# Mutations in a minibinder against an AcrR family regulator

The target was an AcrR family transcriptional regulator from Actinomycetes.

Target sequence: MTSLRDRRRIETRQAIQAHAIRLFLDRGYDATTVTEVAEAAGVSAMTVYRHFATKEDLVLYDDYDQVTAATVAARPETESLHQRIGLALVEMAATAIAAEKAMLLARLSLMISVPALRAHHLDSQYATQSAIVTALCGPSPDPAEEFRVRATAGACLGATHVALVRWAESDGHADLPELMRQALGFAFAT

Starting binder sequence: DFEKLAKTLKNPKARRRYRKMIKLASEALDKTIENGSGSSIRFAKPVLKIALIRFLKDLIKKYS

This is the structural model for those sequences.
């Protein structure tokens, strides 16, 4: 499955993104062009666009929707709906910190400071909601169940987003899994 | 790898459910490899592995 060509493509995407984020942090998002990112990465601008459809994607593009859906679907069925979704998100965040904390922090810091990136991120949450709904409800859901799952997913994503922002504002020093659990607790308190 | 673990489930319903979960996780990883960055891959593999192991433990408990 992961061929030599796949690894080289992945490494190229990672290098392009790392240079982009460094330049955006050093010079400002709006002040940095895709051509400058390409030059720093040692590739053509066409190569950059082959991997990232827009400038915003250099910061925010990650296709985690299916990973999120799989993680939610694997949660115990004895948990309530918001526990399954929320705890899956907590687990993903903890794993992301262990794997790539510095990159996660840099991307969130840019997202907080740049209105276009905030807008792009909010739009991406629709795809995440849909992936969770499909994983939990199947191909022909009862409309009332689909609505309940989608609403709960949106609430979990919204609550955990607040935790992510707070964590980034602490320069990554806060306990992100705990912030997420707290935000979820407030959102679903009765 | 996980297919070998699926074969250890004696209950046919449990085995079918686990294979369905393996397929879902495999498709998620393939999507990440196709479209994601290197950081996406480095976190996706361990999170999916944790999820599959937990799901197996829950199936063993439920169908034991």

All structures and binding effects reported here were predicted computationally, and none was measured.

## Binder helices 2 and 3

The first mutant was R42→M + V47→A. In binder helix 3, R42 formed a salt bridge with target E100, and V47 rested on target M92 and T95. Modeling suggested that the binder lost affinity relative to the starting design, which remained the parent. M42 reached E100 without pairing charges, and A47 only grazed the target, so either mutation could have been costly.

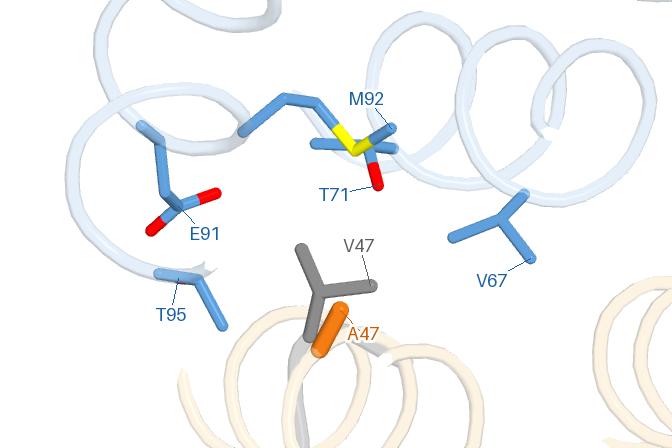
V47→A beside target V67, M92 and T95, with the old side chain gray, the new one orange and target residues blue. In every panel, a dashed line is a polar contact in that particular model; only those that persist from model to model count as bonds in the text.

I41→Q + R54→L altered helix 3 where I41 met target I10 and R54 lay between the target's attractive E91 and repulsive R75. With both in place, predicted binding was about the same, and the parent was kept. Q41 still met I10, while L54 leaned on target R75 and P76. Relief of repulsion may have offset the lost salt bridge.

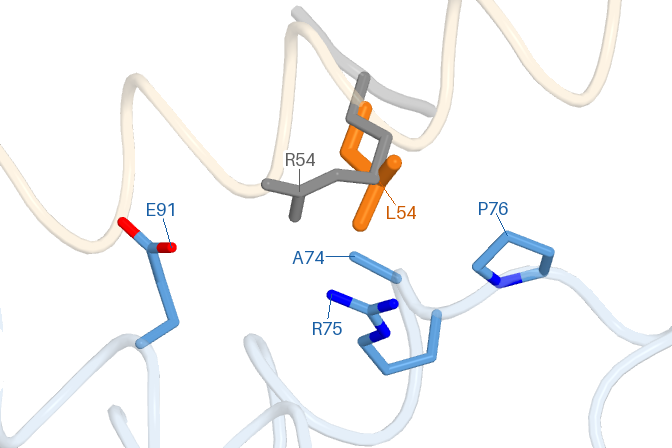
R54→L with target R75, P76 and E91.

L24→R + F43→Y replaced a helix 2 leucine touching target A70 and a helix 3 phenylalanine seated among target Y64, M92, T95 and A96. The pair was predicted to make the binder a looser partner. R24 spanned target A70 and A73, while Y43 left M92 and T95 for A99. Both mutations brought polar groups to largely nonpolar surfaces, a possible cause.

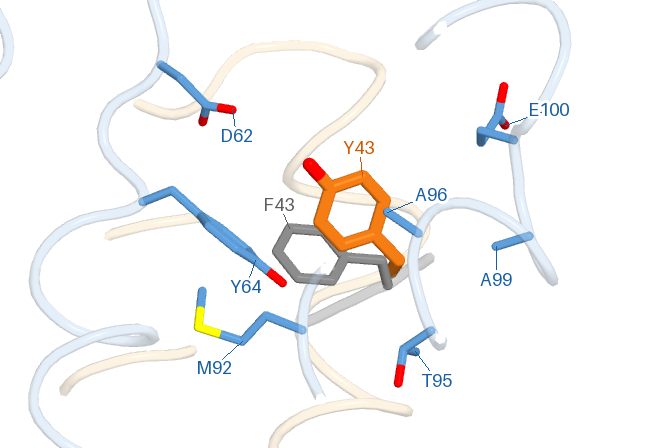
F43→Y among target Y64, M92, T95, A96 and A99.

## The binder loop and its flanking helices

In A28→L + S37→Y, the original helix 2 alanine sat against target Q66 and V67, and the loop serine brushed target I10, R13 and Q17. Predicted affinity fell sharply. L28 retained only Q66, whereas Y37 contacted target R13, Y61 and D63 and hydrogen-bonded to Y61. Binder I41 lost target I10, suggesting that the added bulk had shifted the binder.

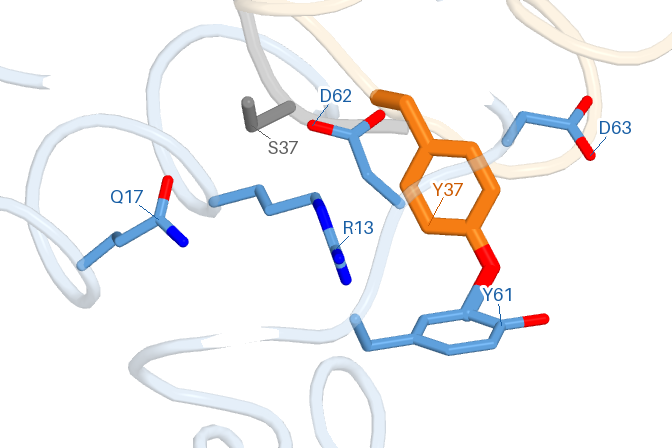
S37→Y near target R13, Y61 and D63.

K31→R + E34→Q concerned helix 2, where K31 skimmed target D63 and Q66 and the E34 backbone hydrogen-bonded to target R13. The computed result was essentially no change in binding, and neither mutation was adopted. R31 gained a salt bridge with D63 while Q34 lost the backbone bond, so the effects may have cancelled.

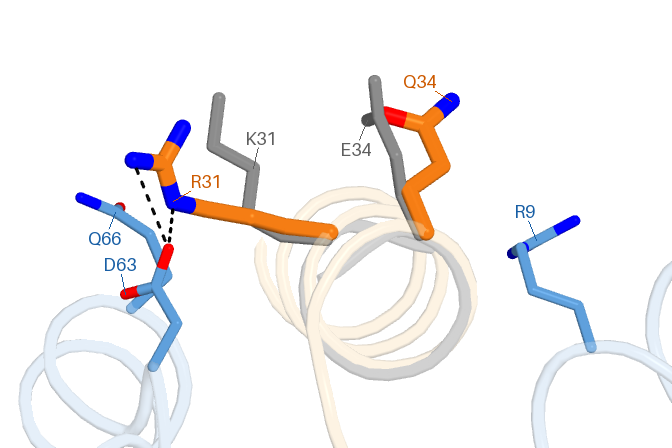
K31→R + E34→Q with target R9, D63 and Q66.

G36→P + A51→T changed a loop glycine whose backbone bonded to target R13 and a helix 3 alanine just within reach of target T71 and A74. Modeling suggested a large loss of affinity. P36 preserved the bond and T51 made only glancing contacts, so the interface offered little explanation. Proline may have strained the turn, or threonine may have disfavored the helix.

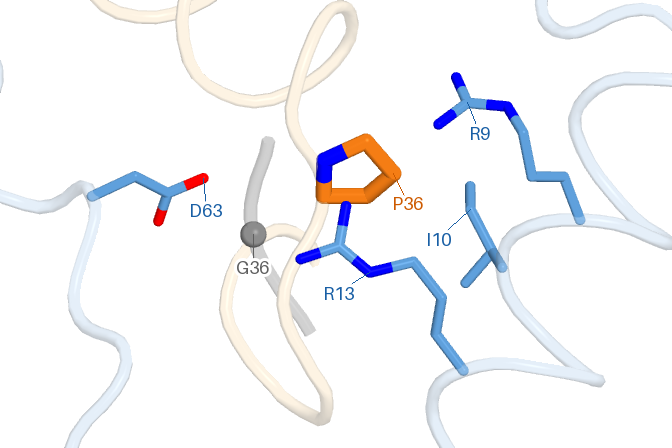
G36→P near target R9, I10 and R13.

D30→S + V47→F combined a helix 2 residue that scarcely reached target M1 with the valine on target M92 and T95. In the prediction, this mutant bound less well. S30 had no lasting contact, while F47 extended to target V67, T71 and E91. However, binder A28, I33 and P46 each lost a contact, as though the ring had propped the surfaces apart.

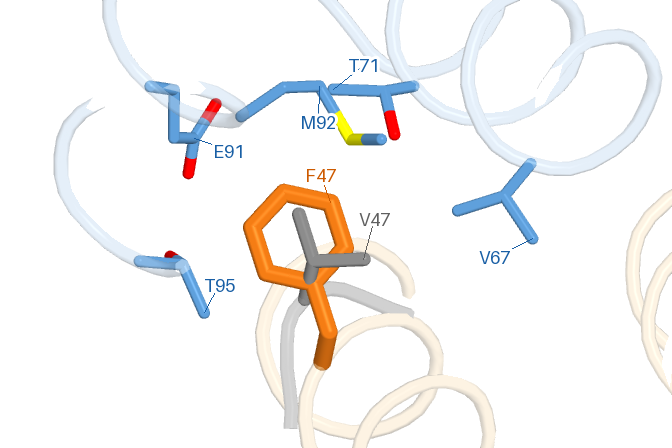
V47→F among target V67, T71, E91, M92 and T95.

K31→Y + I33→R again replaced the lysine near target D63 and Q66, along with I33, which lay on target D6 and bonded through its backbone to target R9. A looser complex was predicted. Y31 hydrogen-bonded to D63, and R33 to target T2, but both original contacts of position 33 disappeared. Arginine may have been poorly suited to the neighborhood of the positively charged R9.

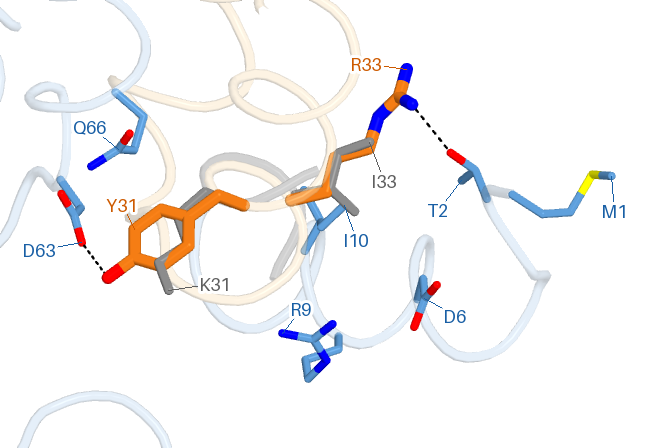
K31→Y + I33→R with target T2, D6, R9, I10, D63 and Q66.

A28→L + L48→T involved two residues that met target V67 from helices 2 and 3, with A28 also touching Q66. Predicted affinity dropped steeply. L28 moved toward target A69 and A70, binder L24 lost A70, and T48 hardly reached V67. Crowding at 28 and reduced hydrophobic cover at 48 could both have contributed.

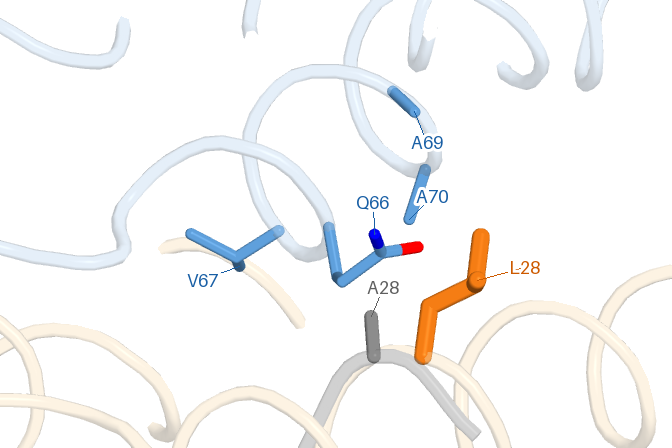
A28→L beside target Q66, V67, A69 and A70.

## The rim at target P76 and the central contacts

F55→Y + D58→K lay late in helix 3, where F55 touched target A74 and D58 touched target P76. The computed result was a large loss of binding. Y55 kept A74, and K58 formed a salt bridge with target E77 and a hydrogen bond to the target R75 backbone. K58 also approached target R84, whose positive charge may have outweighed those gains.

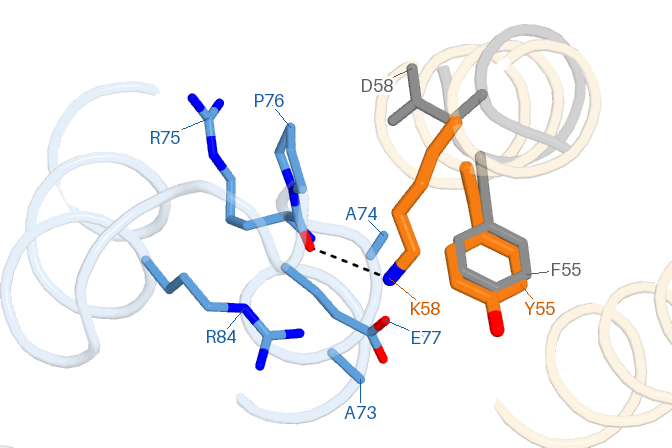
F55→Y + D58→K with target A74, R75, P76, E77 and R84.

R17→K + F55→Y paired the same mutation over target A74 with replacement of the helix 2 arginine that bridged to target E77. Modeling suggested that the binder roughly retained its affinity, and the parent stood. K17 made only faint contact with E77, and Y55 stayed on A74. The salt bridge thus seemed dispensable and the tyrosine tolerated, pointing to K58 in the previous mutant.

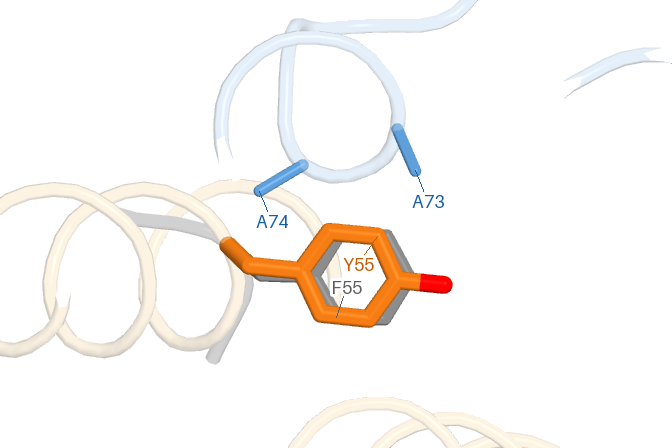
F55→Y beside target A73 and A74.

R42→M + I50→V replaced the arginine paired with target E100 and a helix 3 isoleucine lightly touching target E91 and T95. With these in place, the binder was expected to bind more weakly. V50 settled against E91, but M42 left E100 and merely brushed target Q14. Both R42→M mutants had fared worse, consistent with a useful salt bridge, although neither isolated it.

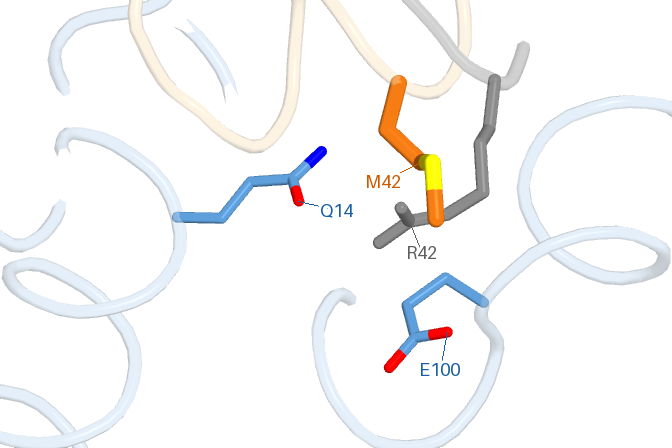
R42→M with target Q14 and E100.

A28→P + G38→I changed the alanine against target Q66 and V67 and the glycine opening helix 3, close to target I10 and Q14. A much looser partner was predicted. P28 kept its neighbors and I38 pressed against I10 and Q14, but binder G36 lost its backbone bond to target R13. Proline probably distorted helix 2, and isoleucine may have displaced the loop.

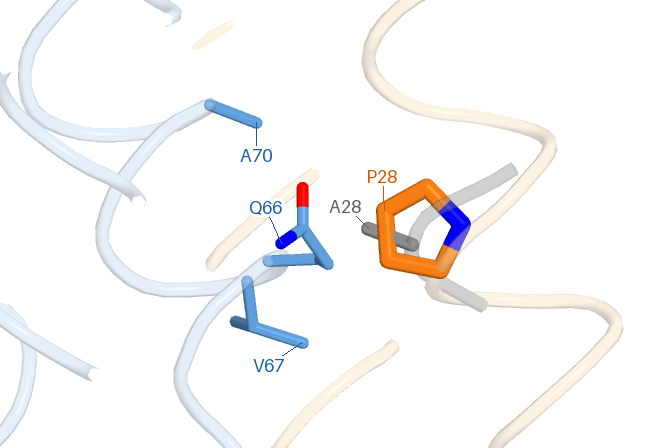
A28→P beside target Q66, V67 and A70.

F55→Y + D58→Y returned to the residues on target A74 and P76. Predicted affinity rose, and this mutant became the parent. Y55 still met A74, while Y58 lay across target P76 and E77 and hydrogen-bonded to E77. Only position 58 distinguished it from F55→Y + D58→K, so tyrosine was clearly preferred to lysine there, perhaps because it covered the proline without placing a charge near E77 or R84.

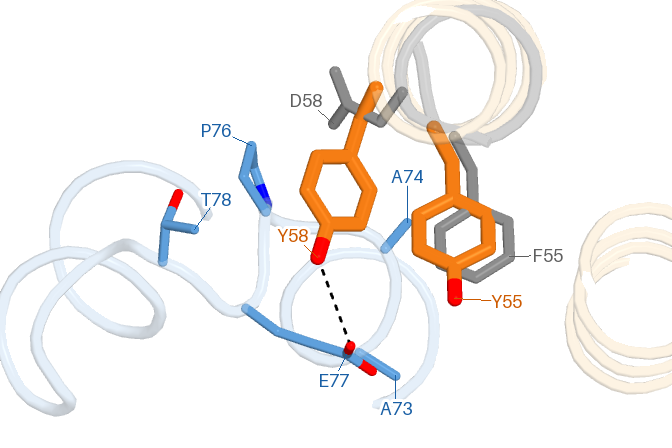
F55→Y + D58→Y with target A74, P76 and E77.

## Binder helix 2 and the start of helix 3

L24→Q + A28→L altered the helix 2 face resting on target Q66, V67 and A70. Against the new parent, the computed result was a severe loss of binding. Q24 no longer held the target, and although L28 kept Q66 and V67, binder I33 and N35 lost backbone bonds to target R9 and R13. The end of the helix appeared to have been pushed out of position.

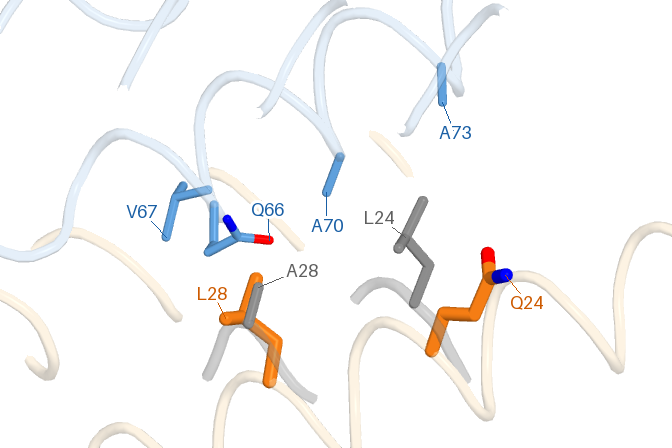
L24→Q + A28→L with target Q66, V67, A70 and A73.

A28→H + S39→H replaced the same alanine on target Q66 and V67 and a helix 3 serine touching target E100. Modeling suggested that affinity declined greatly. H28 hydrogen-bonded to Q66 and H39 to E100, yet binder L24 lost target A70 and binder E34 lost target R13. Every replacement of A28 had accompanied a large predicted loss, implying a need for a small, helix-favoring residue, though none was tested alone.

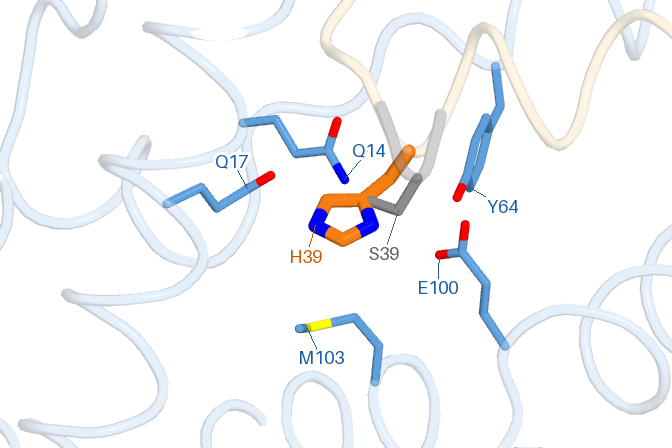
S39→H near target Y64, E100 and M103.

S37→T + S40→M changed the loop serine, which in this parent lay against target R13 and Q14, and a helix 3 serine that bonded to target D62 and touched Y64. With both in place, predicted binding improved, and the mutant became the parent. T37 kept R13 and Q14, M40 stretched across target D62, D63 and Y64, and binder N35 and S39 gained backbone bonds to target Y61 and Q14. The pair may have seated the turn more snugly.

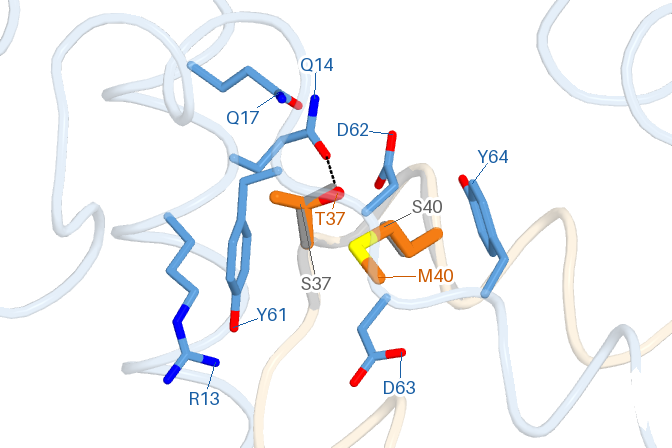
S37→T + S40→M with target R13, Q14, D62, D63 and Y64.

M40→S + I50→K removed the methionine spanning target D62 to Y64 and the isoleucine now resting on target E91. The binder was predicted to be a largely unchanged partner, so the parent was retained. S40 touched only Y64, and K50 hydrogen-bonded to target T95. Either T37 had supplied much of the preceding gain, or K50 compensated for the missing methionine.

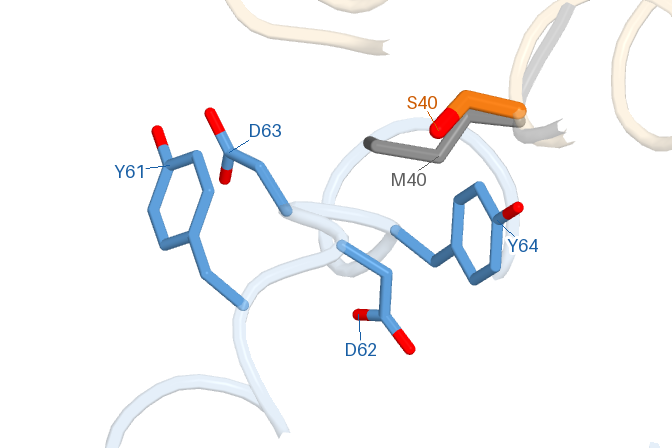
M40→S beside target D62, D63 and Y64.

## The interface as a whole

The best design carried S37→T + S40→M + F55→Y + D58→Y. It was predicted to bind better than the starting design, through a confidently modeled interface.

Final binder sequence: DFEKLAKTLKNPKARRRYRKMIKLASEALDKTIENGTGSMIRFAKPVLKIALIRYLKYLIKKYS

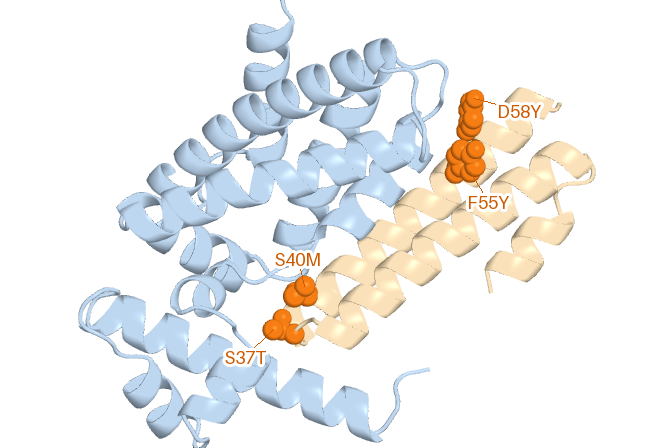
The final complex, with the target pale blue, the binder pale orange and side chains that differ from the start shown as orange spheres.

Because mutations came in pairs, most preferences at individual positions remained inferences. The predictions favored a close-fitting nonpolar core: binder L24 on target A70, a small A28 against target Q66 and V67, L48 on V67, and F43 with a medium-sized V47 over target M92 and T95. Around the turn, they favored I33, glycines at 36 and 38 and a compact threonine at 37, preserving backbone hydrogen bonds to target R9, R13 and Q14. At the edges, they favored arginine at 42 opposite target E100 and tyrosine at 58 over target P76 and E77. Binder positions 17, 40, 41, 54 and 55 appeared more permissive.

The predictions argued against bulk at 28, proline at 28 or 36, polar replacements in the core, shrinking or enlarging V47, and lysine at 58. New contacts seemed of little value when they displaced those that already seated the binder.